# Designing a minibinder for the flagellar secretion chaperone FliS

Target, FliS: MNPYARPAAYRESSVLTASPEQLVVMLYDGALRFLRQTEAAFGEGAWKHGGDRLTRAEAIVDELLATLNMDAGELAERLQAIYVYCKRQMIEARLERDADKLRTVIRLLDDLRDAWAQLAAGSQPGGTTPGGGGSLPPMVA

Starting binder: MSAEELLEALVEFAEELQELEEAAEENGEDIDDEAYAELMDQFLEIFREYRRARRRGGRRGRRREEEEEEILLEALDRLRRRR

Folding the sequences together gives this model.
């Protein structure tokens, strides 16, 4: 028997992770995790480790910025402004070793993550959502 | 790889990330930070390829994009009001 054949309940978990909106949420979760690790490392004076984690967070934000389709109008422009602001804050946080700037980025990305998570929940079969739109994320790509 | 094949690969990495988190929770342990970082790096790499593959087919879904845009713009307006 194939050991990877799983019960239907486990399959539902796989379907949840298959949602395109959930994939974007996972990018945000990764960035947030790396940023929290950076914050902790800077608080301990572990600058090399903090710098490594910050670089990983920057790479995720760079990819999110690269997903924007500027022909998509106002959404792309507003997301771009937020991502550019976050990148600036992360650069300054690295140079000044400033945890407050990291906390600002964390709050912004966490709020955006919540918006994507709400969209992801609305895309799931059987979910109840105020938004009512079971559609793929724009990816703004 | 096609966008669909890349999406399947993304799902596999997403499942591995979830399994790592679930295992840590079940054992009462912290997530292995290095394992997480490696999986996340791979996820990001495949996501980049997926994004580029999706972009090749940019002729579809314009109406759908507009509906999703409205939802996200409202969320962004809420963020601006508070921050």
């Amino acid at each position: 028997m194939n050991p990877y054949a799983r019960p239907a309940a486990y399959r539902e978990s796989s379907v949840l992770t298959a949602s395109p909106e959930q994939l974007v949420v996972m990018l945000y979760d990764g960035a947030l995790r790396f940023l929290r690790q950076t914050e902790a490392a800077f608080g301990e004076g572990a600058w090399k480790h903090g710098g490594d984690r910050l670089t990983r967070a920057e790479a995720i934000v760079d990819e999110l910025l690269a997903t924007l389709n500027m022909d998509a109008g106002e959404l792309a422009e507003r997301l771009q402004a937020i991502y550019v602001y976050c990148k600036r804050q992360m650069i300054e946080a690295r140079l000044e070793r400033d945890a407050d700037k990291l906390r600002t980025v964390i709050r912004l990305l966490d709020d955006l993550r919540d918006a994507w998570a709400q969209l992801a929940a609305g895309s799931q079969p059987g979910g109840t959502t105020p938004g009512g739109g079971g559609s793929l994320p724009p990816m703004v790509a | 790889m096609s966008a669909e094949e890349l999406l399947e690969a993304l799902v596999e990495f997403a499942e591995e990330l979830q399994e790592l988190e679930e295992a840590a929770e079940e054992n009462g342990e912290d997530i292995d930070d290095e394992a997480y970082a490696e999986l996340m790096d791979q996820f990001l790499e495949i996501f980049r390829e997926y994004r580029r593959a999706r972009r090749r087919g940019g002729r579809r879904g314009r109406r759908r994009e507009e509906e999703e845009e409205e939802i996200l713009l409202e969320a962004l307006d809420r963020l601006r009001r508070r921050r």

Every structure here is predicted, and every effect on binding is a computational judgment of the modelled interface, not a measurement.

## Design 1: I31→V, D33→E, F43→Y

What do three conservative swaps in and just before the binder's helix 2 achieve?

Result: They are predicted to boost binding, and this design becomes the running best. Binder Y43 still lies against target M26 and L27, and now hydrogen-bonds to the backbone of target L23. The longer binder E33 keeps the hydrogen bond to target Q37 and adds a salt bridge to target R33, which binder V31 touches as I31 did. Either new polar bond may explain the gain.

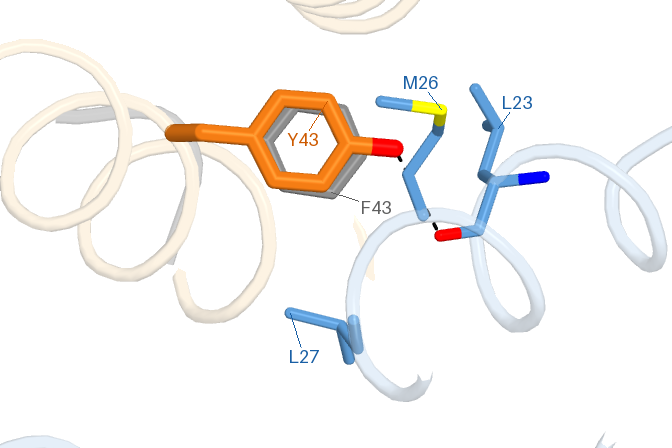
Binder F43→Y beside target L23, M26 and L27, with the old side chain gray, the new one orange and target residues blue. Dashes in these pictures mark polar contacts in a single prediction; the text counts only contacts that most of the models share.

## Design 2: R60→G, R63→A, R80→E

What if the binder gives up three arginines, one for an acid?

Result: The swaps are predicted to be tolerated, without gain, so design 1 stays. Binder positions 60 and 63 have no stable target contact before or after. Binder E80, in helix 3, turns a like-charge encounter with target R78 into a salt bridge, yet the design does not benefit overall.

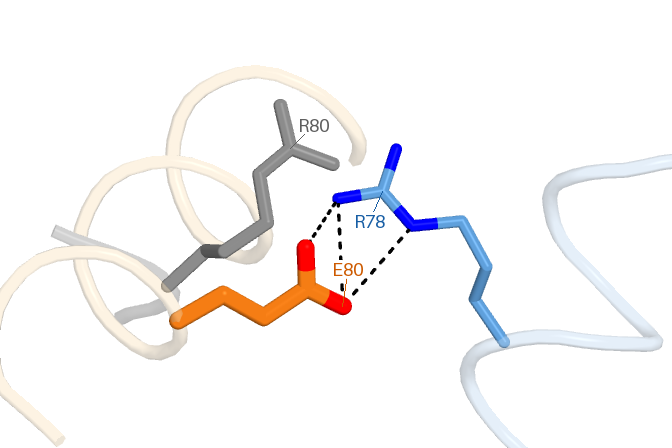
Binder R80→E beside target R78.

## Design 3: L7→P, E15→S, E34→I

How do proline and serine fare in helix 1, with isoleucine in helix 2?

Result: The calculation disfavors them, and they are dropped. Binder P7 loses leucine's contact with target L23 and may also strain its helix. Binder I34 cannot keep glutamate's salt bridge to target R53, and the binder repositions. Its residue 15 makes no lasting contact either way.

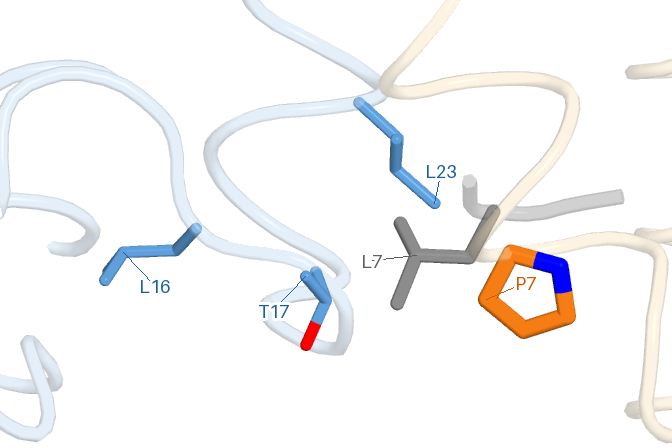
Binder L7→P with target L16, T17 and L23.

## Design 4: L10→I, E33→G, L79→H

What follows from placing isoleucine, glycine and histidine in helices 1, 2 and 3, respectively?

Result: By the model, this design is far less likely to bind, so design 1 stands. Binder I10 still meets target L23. Binder G33 forfeits the bonds to target R33 and Q37, making only a backbone hydrogen bond to target R53. Binder H79 hydrogen-bonds to target D111 but loses leucine's contact with target L108. The new bonds apparently cannot repay these losses.

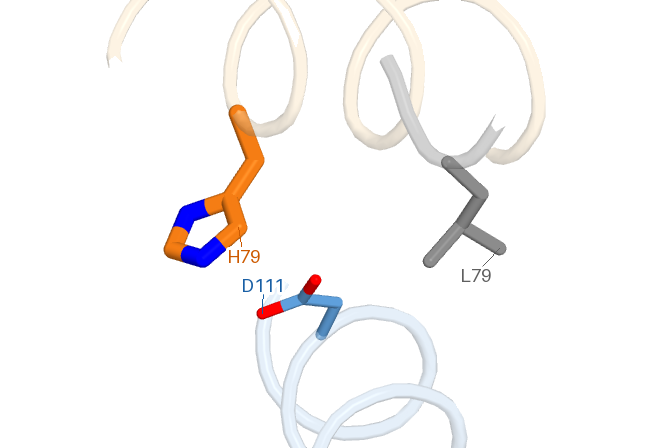
Binder L79→H beside target D111, with the old binder overlaid on the new pose.

## Design 5: L17→D, R54→E, L79→A

What happens when two binder leucines become aspartate and alanine, and a loop charge reverses?

Result: The combination is predicted to be severely damaging and is discarded. Binder D17, in helix 1, gives up leucine's hydrophobic contact with target M26. Binder A79 only grazes target L108 and D111, where leucine sat snugly, and binder E54 merely brushes target P138 and M139. Lost nonpolar packing on two helices is a plausible cause.

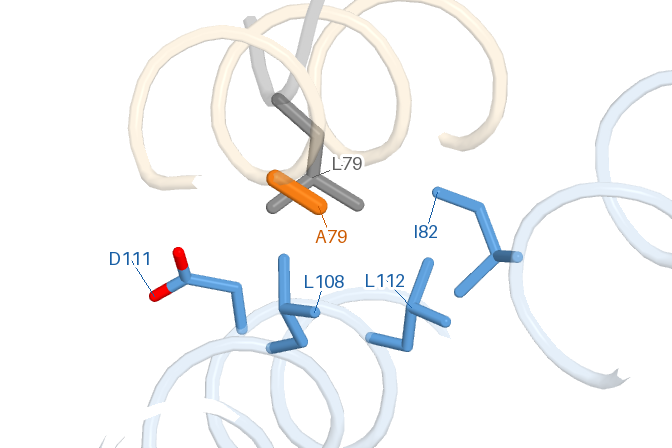
Binder L79→A among target I82, L108, D111 and L112.

## Design 6: Q18→E, A37→E, L44→M

How does the binder respond to two more glutamates and a methionine?

Result: Binding is predicted to diminish, and design 1 remains. Binder E37 forms salt bridges with target R53 and R56, but sits near the like-charged target D52, while binder E34 loses its own bridge to target R53. Binder M44 retains target A59 and I60 but not E63, and binder M40 loses target G30 and F34. Binder position 18 stays marginal. Extra charge pairs may not compensate for looser packing along helix 2.

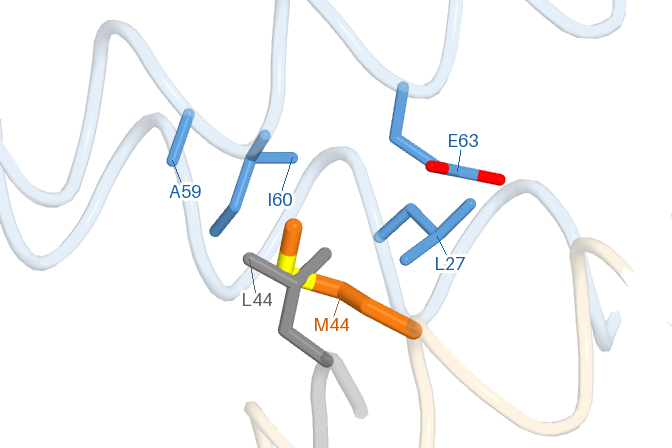
Binder L44→M with target L27, A59, I60 and E63.

## Design 7: R62→M, E68→A

What comes of neutralizing two charges early in the binder's helix 3?

Result: The swaps are computed to be roughly neutral and are not kept. Binder M62 gains a contact with target W116. Binder A68 still touches target L119 and removes an acid from beside target E21. Both look helpful, so the contacts do not explain the flat outcome.

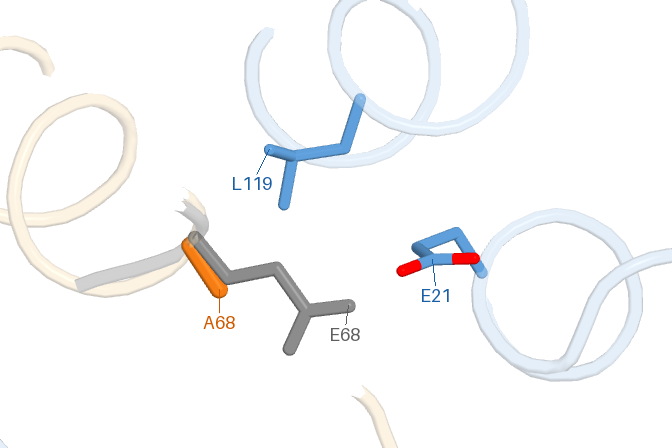
Binder E68→A with target E21 and L119.

## Design 8: E33→Q, L44→A, R82→N

What if two binder charges become amides and a helix 2 leucine shrinks?

Result: The calculation strongly disfavors this design, leaving design 1 in place. Binder Q33 keeps the hydrogen bond to target Q37 but not the salt bridge to target R33. Binder N82, in the tail, loses a bridge to target D111. Binder A44 no longer fills the space against target A59 and I60. Any of these losses could contribute.

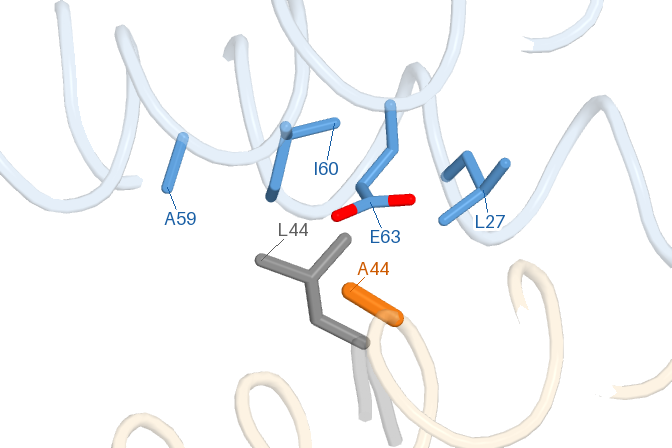
Binder L44→A with target L27, A59, I60 and E63.

## Design 9: R48→K, E68→A

How does alanine at binder position 68 fare alongside a lysine in helix 2?

Result: The pair is predicted to be advantageous and becomes the running best. Binder K48 touches target E63 without arginine's salt bridge, while in the adjusted pose binder R51 adds packing against that glutamate. Binder A68 only skims target L119 and ends the like-charge pairing with target E21. That relief may help, but it brought no net gain in design 7, so neither swap earns sole credit.

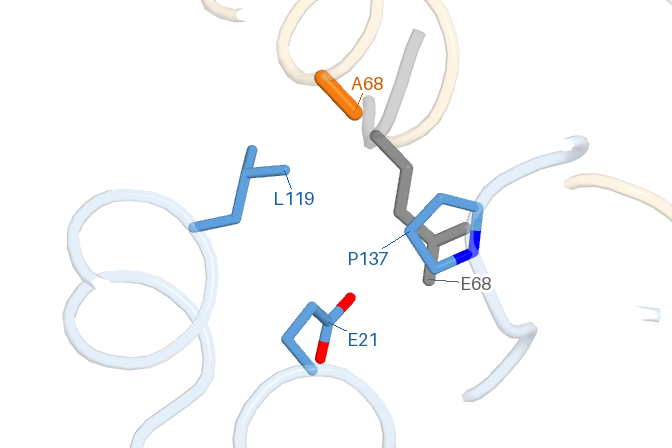
Binder E68→A with target E21, L119 and P137.

## Design 10: L7→N, R62→M, R63→A

What does an asparagine in helix 1 do, with two fewer arginines in helix 3?

Result: They are computed to be highly unfavorable, so design 9 stays. Binder N7 leaves target L23 for V15 and L16. Helix 1 is displaced: binder A14 and L17 lose target M26, and binder E21 loses its salt bridge to target R33. Binder positions 62 and 63 make no stable contacts, and both swaps there appeared in neutral designs, so suspicion falls on position 7.

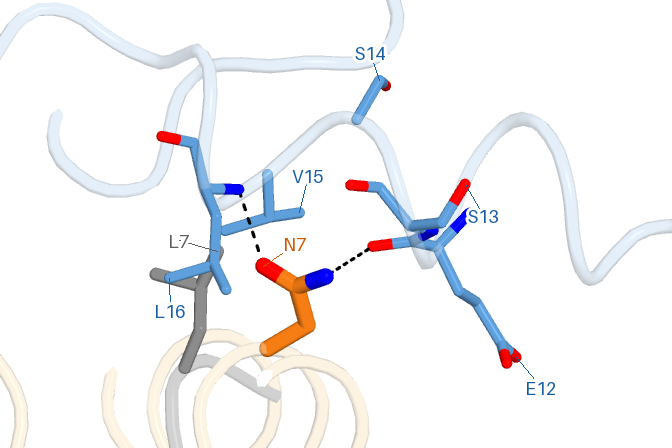
Binder L7→N near target E12 through L16, with the old binder overlaid on the new pose.

## Design 11: F47→L, L72→M, L73→T

What is the effect of reshaping three hydrophobic side chains in helices 2 and 3?

Result: Predicted binding drops sharply, and the swaps are set aside. Binder L47 keeps target L27 but loses the ring's contacts with target L23 and E63. Binder T73 scarcely reaches target L75 and R78. Binder M72 retains leucine's partners and adds target L79, so the two smaller side chains seem likelier causes.

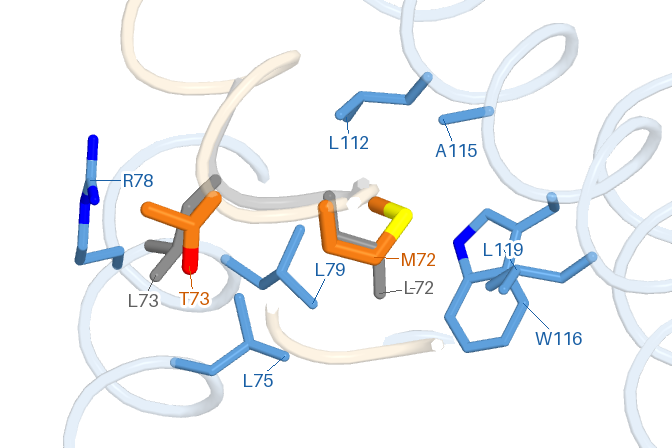
Binder L72→M and L73→T with target residues including L75, R78, L79, W116 and L119.

## Design 12: V31→E, R59→S

How much do two swaps in the binder's loops matter?

Result: The model rates this design less likely to bind than design 9, which stands. Binder E31 might seem a natural partner for target R33, but it loses valine's contact and forms no stable replacement. Nearby, binder E33 loses its bridge to that arginine. Binder S59 sheds only a faint contact with target S135, making position 31 the likelier influence.

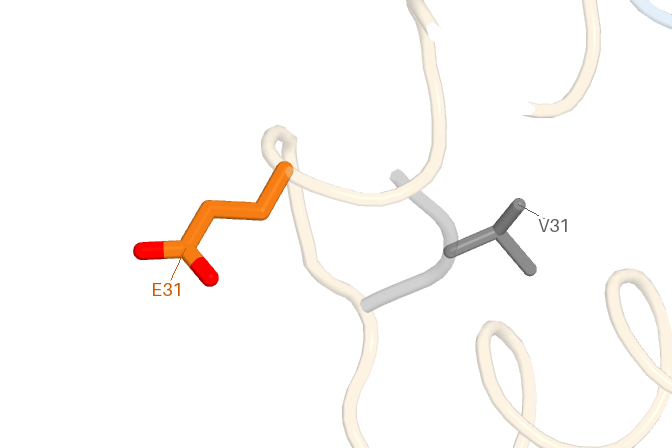
Binder V31→E, with the old binder overlaid on the new pose and no target residue close enough to draw.

## Design 13: M40→T, R51→H, R54→W

What if helix 2 takes threonine and histidine, and the next loop a tryptophan?

Result: The calculation disfavors the set, and it is not adopted. Binder M40 spanned target L27, G30, F34 and I60, whereas threonine reaches only F34. Binder H51 keeps target T67 but loses A66 and the salt bridge to E63. Binder W54 adds target S135 to its contact with L136, apparently too little compensation.

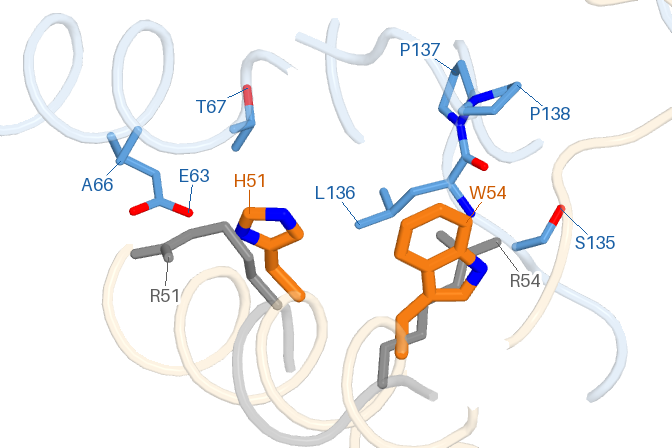
Binder R51→H and R54→W with target E63, A66, T67 and S135 through P138.

## Design 14: L7→R, Y43→H, I71→L

How do arginine, histidine and leucine perform in helices 1, 2 and 3, respectively?

Result: They are predicted to be very damaging, so design 9 remains. Binder R7 only brushes target L23. Binder H43 keeps target M26 but loses L27 and tyrosine's hydrogen bond to the L23 backbone. Binder L71 preserves the contact with target L119. The two polar replacements probably suit the nonpolar patch around target L23 poorly.

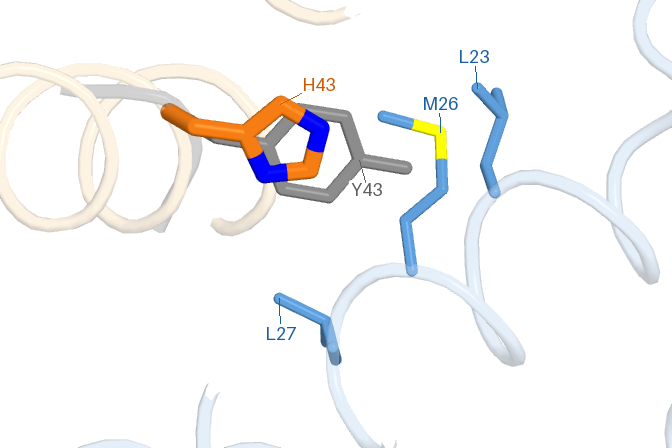
Binder Y43→H beside target L23, M26 and L27.

## Design 15: E33→V, E34→P

What happens when neighboring glutamates at the start of helix 2 become valine and proline?

Result: The pair is computed to be strongly unfavorable and is dropped. Binder V33 loses the bonds to target R33, Q37 and R53, and binder P34 loses the salt bridge to target R53. The binder stays in place, suggesting that these polar links matter in themselves.

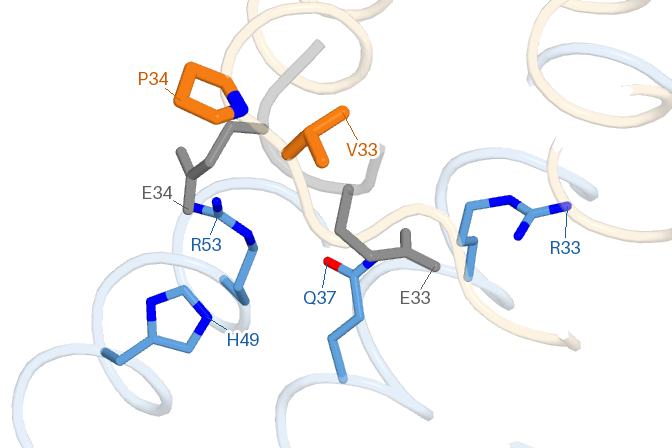
Binder E33→V and E34→P with target R33, Q37, H49 and R53.

## Design 16: K48→I, R56→A, R80→K

What do swaps at three basic binder positions bring?

Result: The calculation finds little difference, so design 9 is retained. Binder I48 touches target E63 as lysine did, suggesting that charge is dispensable there. Binder loop position 56 has no stable contact either way, and binder K80 is only marginally in touch with target R78.

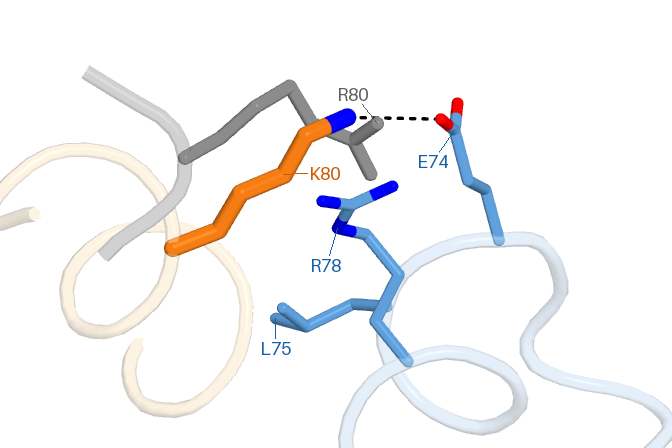
Binder R80→K with target E74, L75 and R78, and the old binder overlaid on the new pose.

## What the predictions favor against FliS

The overall best is design 9, carrying I31→V, D33→E, F43→Y, R48→K and E68→A. By the model, it is far more likely to bind than the starting design, and its interface is confidently predicted.

Its sequence: MSAEELLEALVEFAEELQELEEAAEENGEDVDEEAYAELMDQYLEIFKEYRRARRRGGRRGRRREEEAEEILLEALDRLRRRR

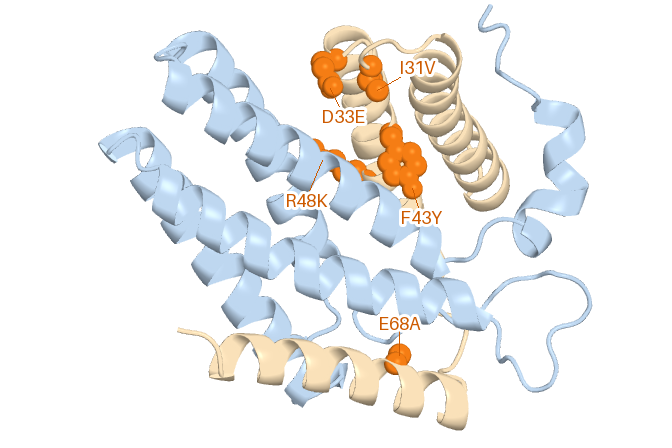
The final complex, with the target pale blue, the binder pale orange and side chains that differ from the start as orange spheres.

Because the swaps came in groups, each position's preference is an inference. The predictions favor full-sized hydrophobic side chains on all three binder helices. In helix 1, L7 and L17 cover target L23 and M26. In helix 2, M40, L44 and F47 cover the surface around target L27, F34 and I60, while Y43 adds a hydrogen bond to the target backbone. In helix 3, L73 meets target L75, and L79 lies against target D111.

Around this packing, the calculation favors acids at binder positions 33 and 34 for target R33 and R53, nonpolar V31 against target R33, and binder R51 for target E63. Binder positions 48, 56, 60, 62, 63 and 80 appear more forgiving.

The predictions argue against shrinking the hydrophobic anchors, making them polar or removing the paired glutamates. A new salt bridge is not enough on its own: the favored designs keep the core packing while adjusting the polar contacts around it.